User: How does a small helical protein grip a surface that mixes greasy side chains, positive charges and exposed loop backbone? The target is an MmcQ/YjbR family DNA-binding protein from Rothia, and the design is an 85-residue minibinder.

Target: MPLSTSRDLYEAASAHALALPGAEIYRFTSRSEAEAARVSGKWFMVLAEKDGIQLVNLKAHPPDVAAIIETHPAARPAWHMNKTHWYTLTNGPDLPAELLCELITESYLTVVEAMPKAKRPPSWQTITENLTPGIR

Starting binder: SEEARRELRDLLEYIIFAVIEAKDPDLPEILRQGRRLRDSPDASAEEGERFAEALEVFLKRHNYGSVEDIIAGLRRRLEAWYASQ

Folding the sequences together gives this model.
């Protein structure tokens, strides 16, 4: 399925998030949110829509939130989420699938590395062996 | 109308999700009010406005993005629901 539509954004984001160790995709019991992703009870991705445009909310450490927004034209201060720990990616030509997947993985790692070691999912560190060169 | 009720319920579900991880002693009351409005069609217009005011303070305190948009959207949906009663 091509990644040129807002439906493609949700599908790409959900598929990538689900592939991360221990990640779960949830739909709420109401139809107010399309999907969210969490690992060991902590949220790392929220899918949303504003005025027909698909958005992906992701976590980062506060200094990284600022850096991500300055570095990536698709990144904005969080929409409807806490701006200290979240930022928003907007669908569009500035958000290629590779960048989206990199940032989802970084959000996942931010959350996993912050939790106690006993709560981290098994095999979570295999991600660092398979990351693109820009991620350590 | 059923549409007005659904729109209100959908927004309240998003709001509850957006705030659920906050660390704040006011969170249980914010959640209680939000869930009451979501789940109880007989909640009053006064309860709705009280929630909007409390929520605005809470969201500003926690540095949420687009607080004015959230609150305006909430008030619009409350108005649509109560006007349809």
């Amino acid at each position: 399925m091509p990644l040129s539509t807002s439906r493609d954004l949700y599908e790409a984001a959900s598929a990538h998030a689900l592939a991360l160790p221990g990640a779960e995709i949830y739909r709420f019991t109401s139809r107010s949110e399309a999907e969210a992703a969490r690992v060991s009870g902590k949220w790392f991705m929220v899918l949303a829509e504003k005025d027909g445009i698909q958005l992906v909310n992701l976590k980062a450490h506060p200094p990284d939130v600022a850096a991500i927004i300055e570095t990536h034209p698709a990144a904005r201060p969080a929409w409807h989420m806490n701006k200290t720990h979240w930022y928003t990616l907007t669908n569009g030509p500035d958000l290629p699938a590779e960048l989206l997947c990199e940032l989802i993985t970084e959000s996942y790692l931010t959350v996993v590395e912050a939790m106690p070691k006993a709560k981290r999912p098994p095999s979570w560190q295999t991600i660092t062996e398979n990351l693109t060169p820009g991620i350590r | 109308s059923e549409e007005a009720r659904r729109e209100l319920r959908d927004l309240l579900e998003y709001i509850i999700f957006a705030v659920i991880e906050a660390k704040d002693p006011d969170l249980p009351e914010i959640l209680r009010q939000g869930r009451r409005l979501r789940d109880s069609p007989d909640a009053s217009a006064e309860e709705g406005e009280r929630f909007a005011e409390a929520l605005e303070v809470f969201l500003k305190r926690h540095n949420y993005g687009s607080v004015e948009d959230i609150i305006a959207g909430l008030r619009r949906r409350l108005e649509a629901w109560y006007a349809s009663q």

Reply: It has to cover nonpolar surface while finding partners for the polar groups it buries. All structures and binding changes here are computed predictions, not observations. Each variant makes swaps in the running best, initially the starting binder, and is compared with it.

User: Is predicted binding lower or higher after p.Ile70Leu?

Reply: Higher, so this becomes the running best. In the binder's fourth helix, both isoleucine and leucine rest against target His80. Moving the branch away from the backbone may improve the fit or favor the helix, though the contacts alone don't explain the gain.

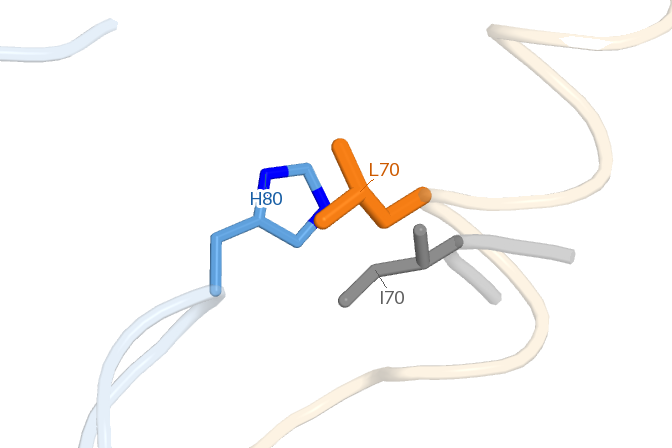
The p.Ile70Leu swap beside target His80, with the old side chain gray, the new one orange and the target blue. Here and below, any dashes link polar atoms that lie close in one sampled model; a bond that most other predictions lack is treated as absent in the text.

User: Which direction does the computed affinity move with p.Glu21Ile?

Reply: Sharply downward. Binder Glu21, in a loop, forms a salt bridge with target Lys59, lies against target Trp43 and hydrogen-bonds to its backbone. The variant has no reliable bound structure, plausibly because isoleucine can make neither polar interaction.

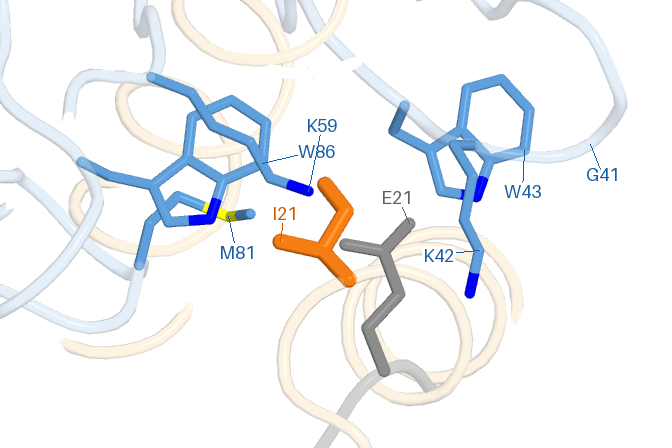
The p.Glu21Ile swap, overlaid on the earlier pose, near target Trp43 and Lys59.

User: What would you anticipate from p.Tyr14Ile/p.Leu70Val?

Reply: A large predicted decline. Binder Tyr14, in the first helix, touches target Phe28, Val46 and His80, while binder Leu70 also meets that histidine. The variant cannot be placed with confidence. Both smaller, beta-branched replacements may leave gaps, but their effects can't be separated.

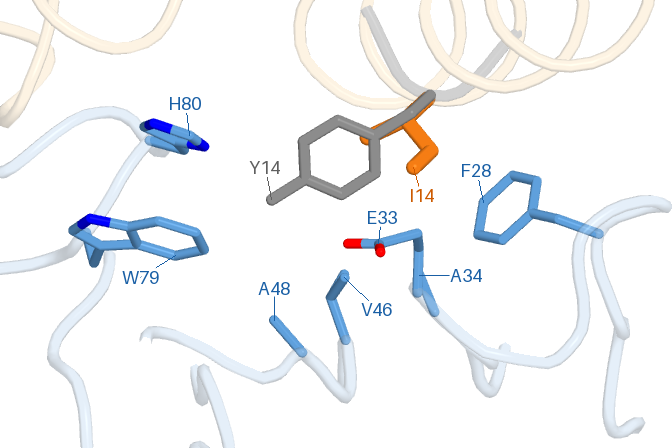
The p.Tyr14Ile swap, overlaid on the earlier pose, among target Phe28, Val46 and His80.

User: True or false: p.Gly65Asn is predicted to bind less tightly than the running best.

Reply: True, far less tightly. Binder Gly65 pairs its loop backbone with that of target His80 and Met81. With asparagine, no dependable complex emerges. Such a close approach probably needs glycine's tiny size or its unusual backbone angles.

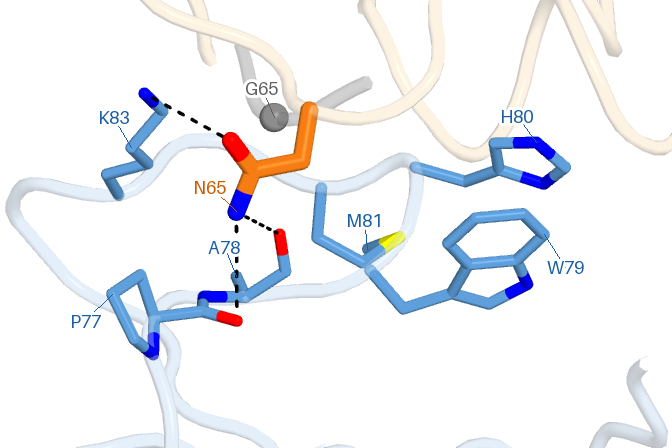
The p.Gly65Asn swap beside target Trp79, His80 and Met81.

User: Is modelled binding lower or higher after p.Asp69Ala/p.Leu70Gly?

Reply: Much lower. These fourth-helix neighbors both engage target His80, aspartate through a hydrogen bond and leucine through packing. The variant's placement is uncertain. Trimming both presumably leaves the histidine unsupported, and glycine may also loosen the helix.

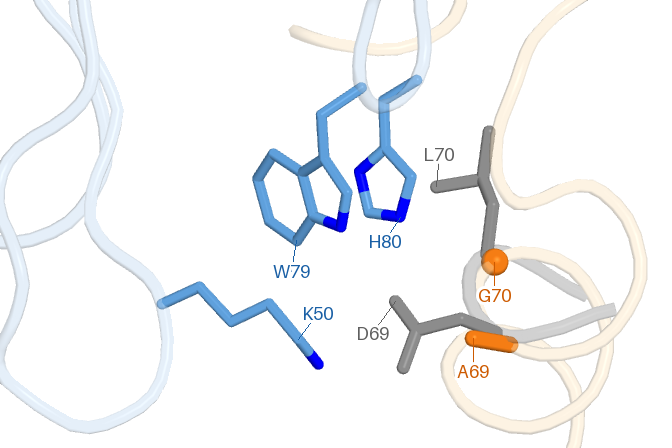
The p.Asp69Ala/p.Leu70Gly swaps, overlaid on the earlier pose, near target Trp79 and His80.

User: Which way does predicted affinity go with p.Asn63Glu?

Reply: Downward. In the binder's loop, Asn63 shares a backbone hydrogen bond with target Lys83, leans on that residue and hydrogen-bonds to target Thr84. Glutamate retains only the backbone bond, and binder Glu21 loses its bond to target Trp43. Despite the nearby lysine, a short amide seems to fit better than a longer acid.

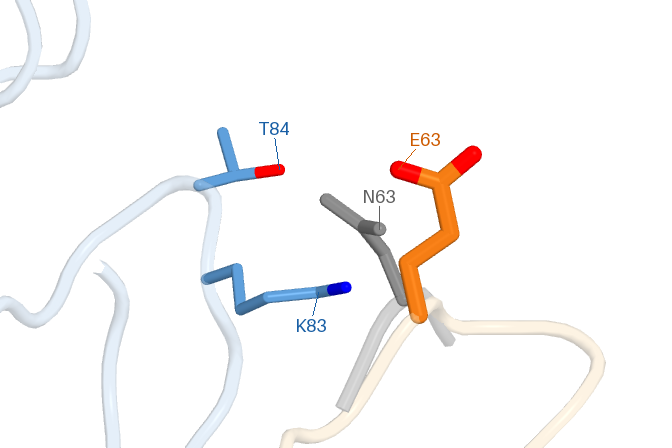
The p.Asn63Glu swap beside target Lys83 and Thr84.

User: What outcome would you expect for p.Leu11Tyr/p.Ser66Asn?

Reply: A large predicted improvement, and both swaps carry forward. First-helix Leu11 has no lasting target contact, whereas tyrosine grazes target His80. In the binder's loop, Ser66 only brushes target Trp79 and His80, but asparagine settles against the tryptophan. Binder Tyr14 also gains a hydrogen bond to target His80, and binder Asp69 now meets target Trp79. The whole patch appears better seated, though neither swap can take sole credit.

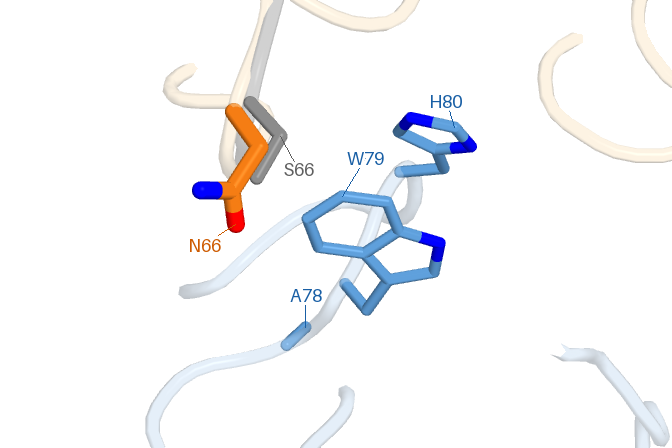
The p.Ser66Asn swap near target Ala78, Trp79 and His80.

User: True or false: p.Tyr14Ile/p.Phe17Tyr weakens computed binding.

Reply: True, severely. Binder Tyr14 contacts target Phe28 and His80, and its helix neighbor Phe17 nestles among target Phe28, Ala36, Trp43 and Val46. The variant yields no trustworthy pose. Isoleucine cannot hydrogen-bond to the histidine, and the new tyrosine may bury a hydroxyl in nonpolar surroundings; either could contribute.

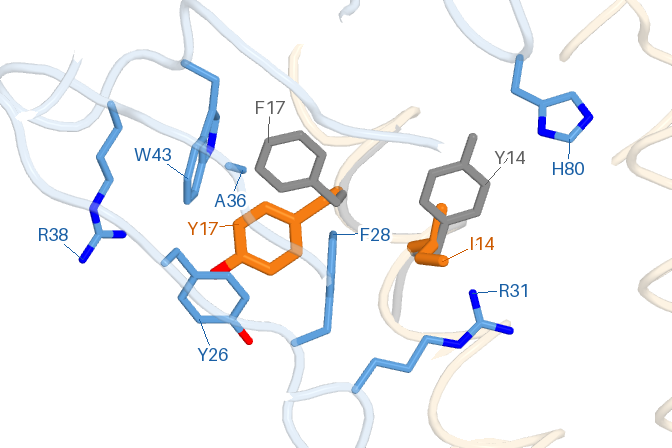
The p.Tyr14Ile/p.Phe17Tyr swaps, overlaid on the earlier pose, near target Phe28, Trp43 and His80.

User: Does p.Asn63Tyr/p.Arg77Trp leave predicted binding lower or higher?

Reply: Far lower. Tyrosine keeps the backbone bond to target Lys83 but loses the packing there and the bond to target Thr84. In the binder's fourth helix, Arg77 sits near the similarly charged target Arg31, while tryptophan finds no steady partner. Neither removing that charge nor a new bond from binder Asp10 to target Ser30 appears to compensate.

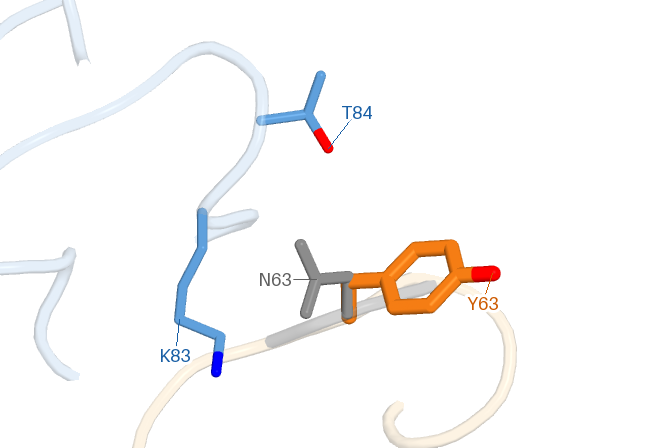
The p.Asn63Tyr swap beside target Lys83 and Thr84.

User: Where does modelled affinity move with p.Ala18Lys/p.His62Asn?

Reply: Essentially nowhere, so the running best stands. First-helix Ala18 touches target Met81, and lysine reaches target His80 too, but binder Tyr14 loses contact with target Phe28, perhaps offsetting that. At binder position 62, in the third helix, either residue bonds to target Asn82 through its own backbone, which may explain the tolerance.

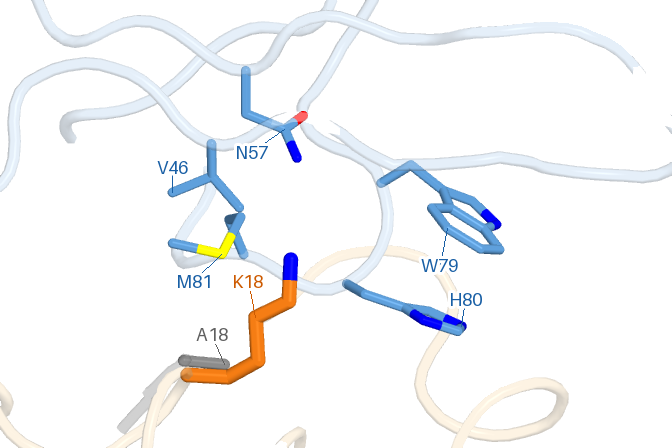
The p.Ala18Lys swap near target His80 and Met81.

User: What would you anticipate with p.Asn63Tyr/p.Arg77Gln?

Reply: A steep decline in predicted binding. Tyrosine again keeps only the backbone bond to target Lys83. Glutamine removes the charge near target Arg31 without making a stable contact, and binder Asp10 gains hydrogen bonds to target Ser30. Similar losses with such different replacements for the arginine point toward the shared tyrosine, without isolating it.

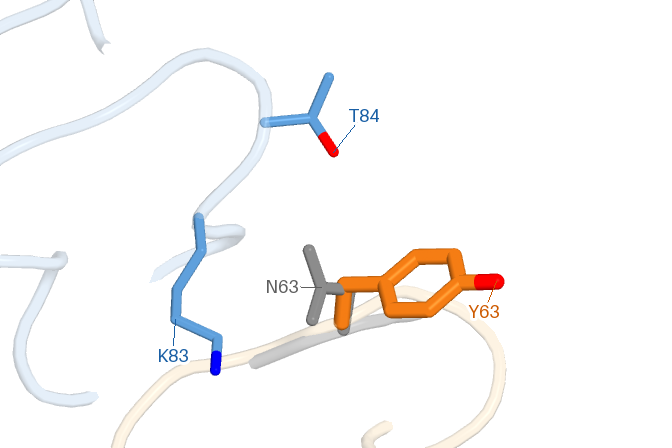
The p.Asn63Tyr swap with target Lys83 and Thr84.

User: True or false: p.Asp10Gln/p.Tyr64Gln is expected to bind less tightly.

Reply: True, predicted binding falls. In the first helix, binder position 10 trades a salt bridge with target Arg31 for a hydrogen bond and packing. The binder's loop residue Tyr64 lies across target His80, Met81 and Asn82; glutamine bonds to the backbone of His80 and Asn82 but packs only against the latter. Binder Gly65 also loses its bond to target His80, and binder Tyr14 leaves target Phe28. The new bonds apparently don't repay these losses.

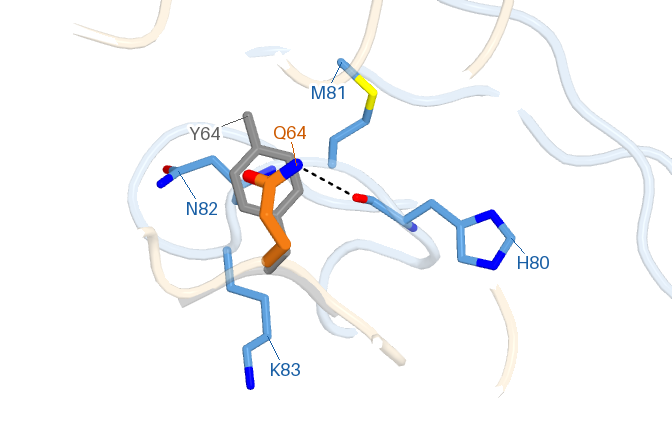
The p.Tyr64Gln swap near target His80, Met81 and Asn82.

User: Is computed binding lower or higher after p.Asn66Glu?

Reply: Neither; it is essentially the same, and asparagine stays. Both side chains rest on target Trp79, suggesting that this loop position needs contact more than a particular charge. Binder Asp10 picks up a contact with target Thr29, without evident benefit.

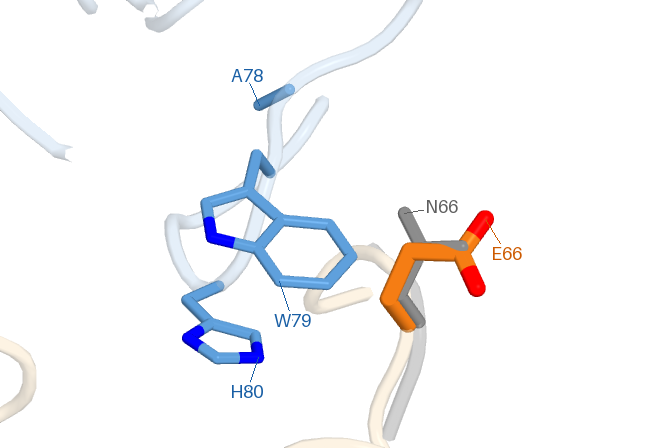
The p.Asn66Glu swap near target Ala78, Trp79 and His80.

User: Which direction does predicted affinity take with p.Phe17Met?

Reply: Upward, giving a new running best. Methionine keeps the first helix against target Trp43 and Val46 but gives up the ring's contacts with target Phe28 and Ala36. Meanwhile, binder Asp10 gains hydrogen bonds to the backbone of target Thr29 and Ser30, and to that serine's side chain. A flexible nonpolar chain may let the helix settle more favorably.

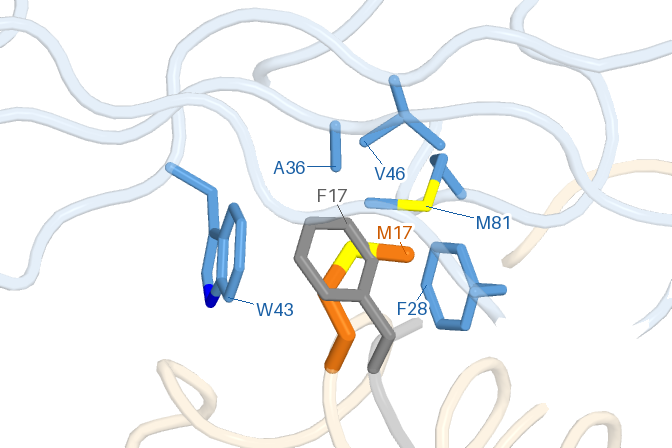
The p.Phe17Met swap among target Phe28, Ala36, Trp43 and Val46.

User: What would you expect from p.Asn66Thr/p.Asp69Trp?

Reply: A large drop in modelled binding. Binder Asn66 and Asp69 both lie against target Trp79, and the aspartate hydrogen-bonds to target His80. No convincing arrangement emerges for the variant. Tryptophan removes the carboxylate and may crowd this loop, though threonine could contribute too.

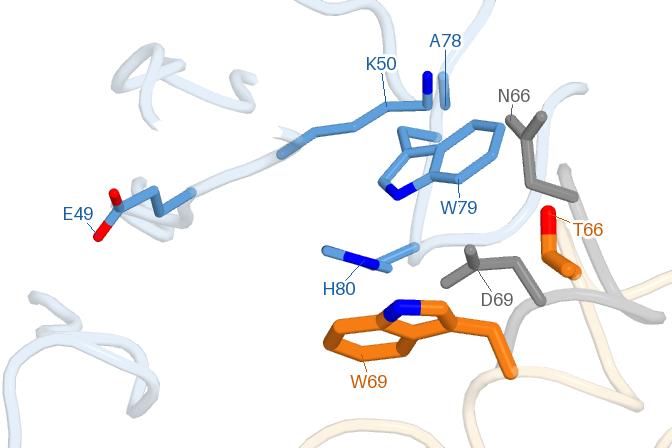
The p.Asn66Thr/p.Asp69Trp swaps near target Trp79 and His80.

User: True or false: p.Gly65Trp has weaker predicted binding than the running best.

Reply: True, much weaker. Glycine supplies the backbone pairing with target His80 and Met81, whereas the tryptophan variant cannot be reliably positioned. Since asparagine fares similarly, the likely problem is having a side chain here at all.

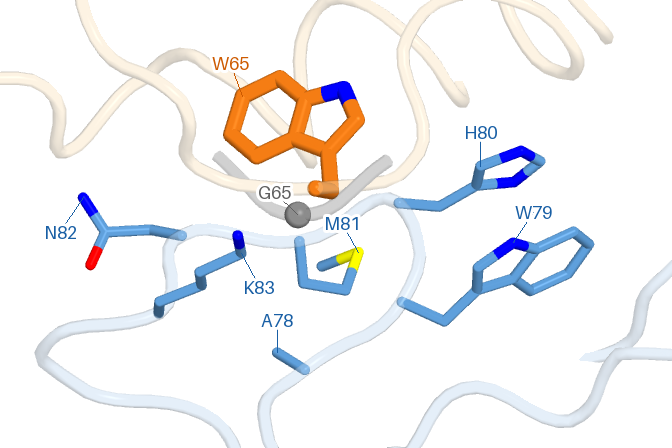
The p.Gly65Trp swap beside target His80, Met81 and Asn82.

User: Is modelled binding lower or higher with p.Asp69Leu?

Reply: Far lower. Leucine still touches target Trp79 but cannot make aspartate's hydrogen bond to target His80. That histidine also loses its bonds to binder Tyr14 and the backbone of binder Leu70, while binder Asp10 loses its bond to target Thr29. This single swap suggests that the aspartate organizes a polar network that packing alone cannot replace.

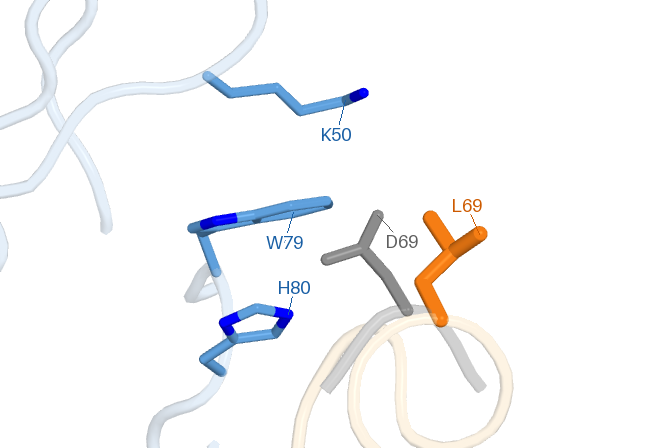
The p.Asp69Leu swap near target Lys50, Trp79 and His80.

User: Which way does computed affinity move with p.Arg77Asn?

Reply: It stays about level, and the swap is not kept. In the running best, binder Arg77 has no persistent target contact, and neither does asparagine. That tolerance fits the idea that p.Asn63Tyr drives the losses in its two variants, although the background has since changed.

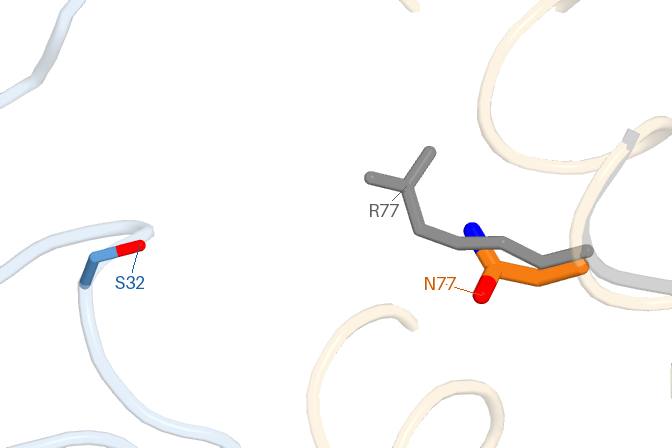
The p.Arg77Asn swap near target Ser32.

User: Which design comes out best overall?

Reply: The one carrying p.Leu11Tyr/p.Phe17Met/p.Ser66Asn/p.Ile70Leu, which has a confidently modelled interface and is predicted to bind far better than the start.

Final binder: SEEARRELRDYLEYIIMAVIEAKDPDLPEILRQGRRLRDSPDASAEEGERFAEALEVFLKRHNYGNVEDLIAGLRRRLEAWYASQ

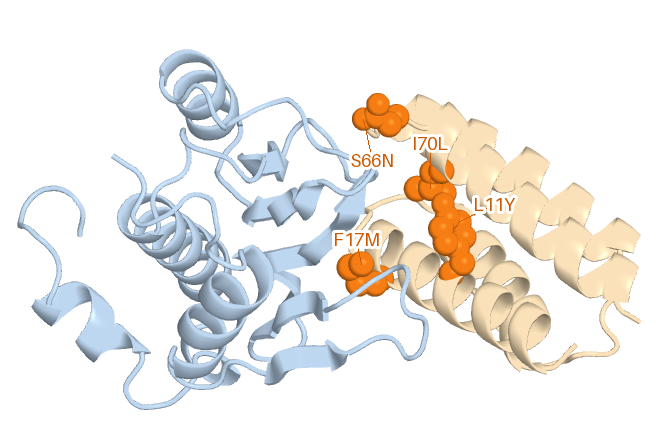
The whole final complex, with the target pale blue, the binder pale orange and side chains that differ from the start as orange spheres.

User: What does this target want from a binder?

Reply: The predictions favor a close, partly polar fit around the target loop from Trp79 to Thr84. Binder Asp69 and Tyr14 hydrogen-bond to target His80, with leucine preferred to isoleucine beside it at binder position 70. Asparagine or glutamate at binder position 66 covers target Trp79; the asparagine's benefit is seen only together with binder Tyr11. The binder's loop pairs backbone to backbone with the target and does best with glycine at 65, a compact amide at 63 and probably an aromatic ring at 64.

On the target's strands, the predictions favor flexible, nonpolar methionine at binder position 17 against target Trp43 and Val46, and an acid at binder position 21 facing target Lys59. Binder Asp10 adds hydrogen bonds to target Thr29 and Ser30, while binder positions 18, 62 and 77 appear more forgiving.

The predictions disfavor adding a side chain at binder Gly65, making binder Glu21 or Asp69 greasy, and enlarging binder Asn63. Shrinking binder Tyr14 or Leu70 also looks costly, though that evidence comes only from combined swaps.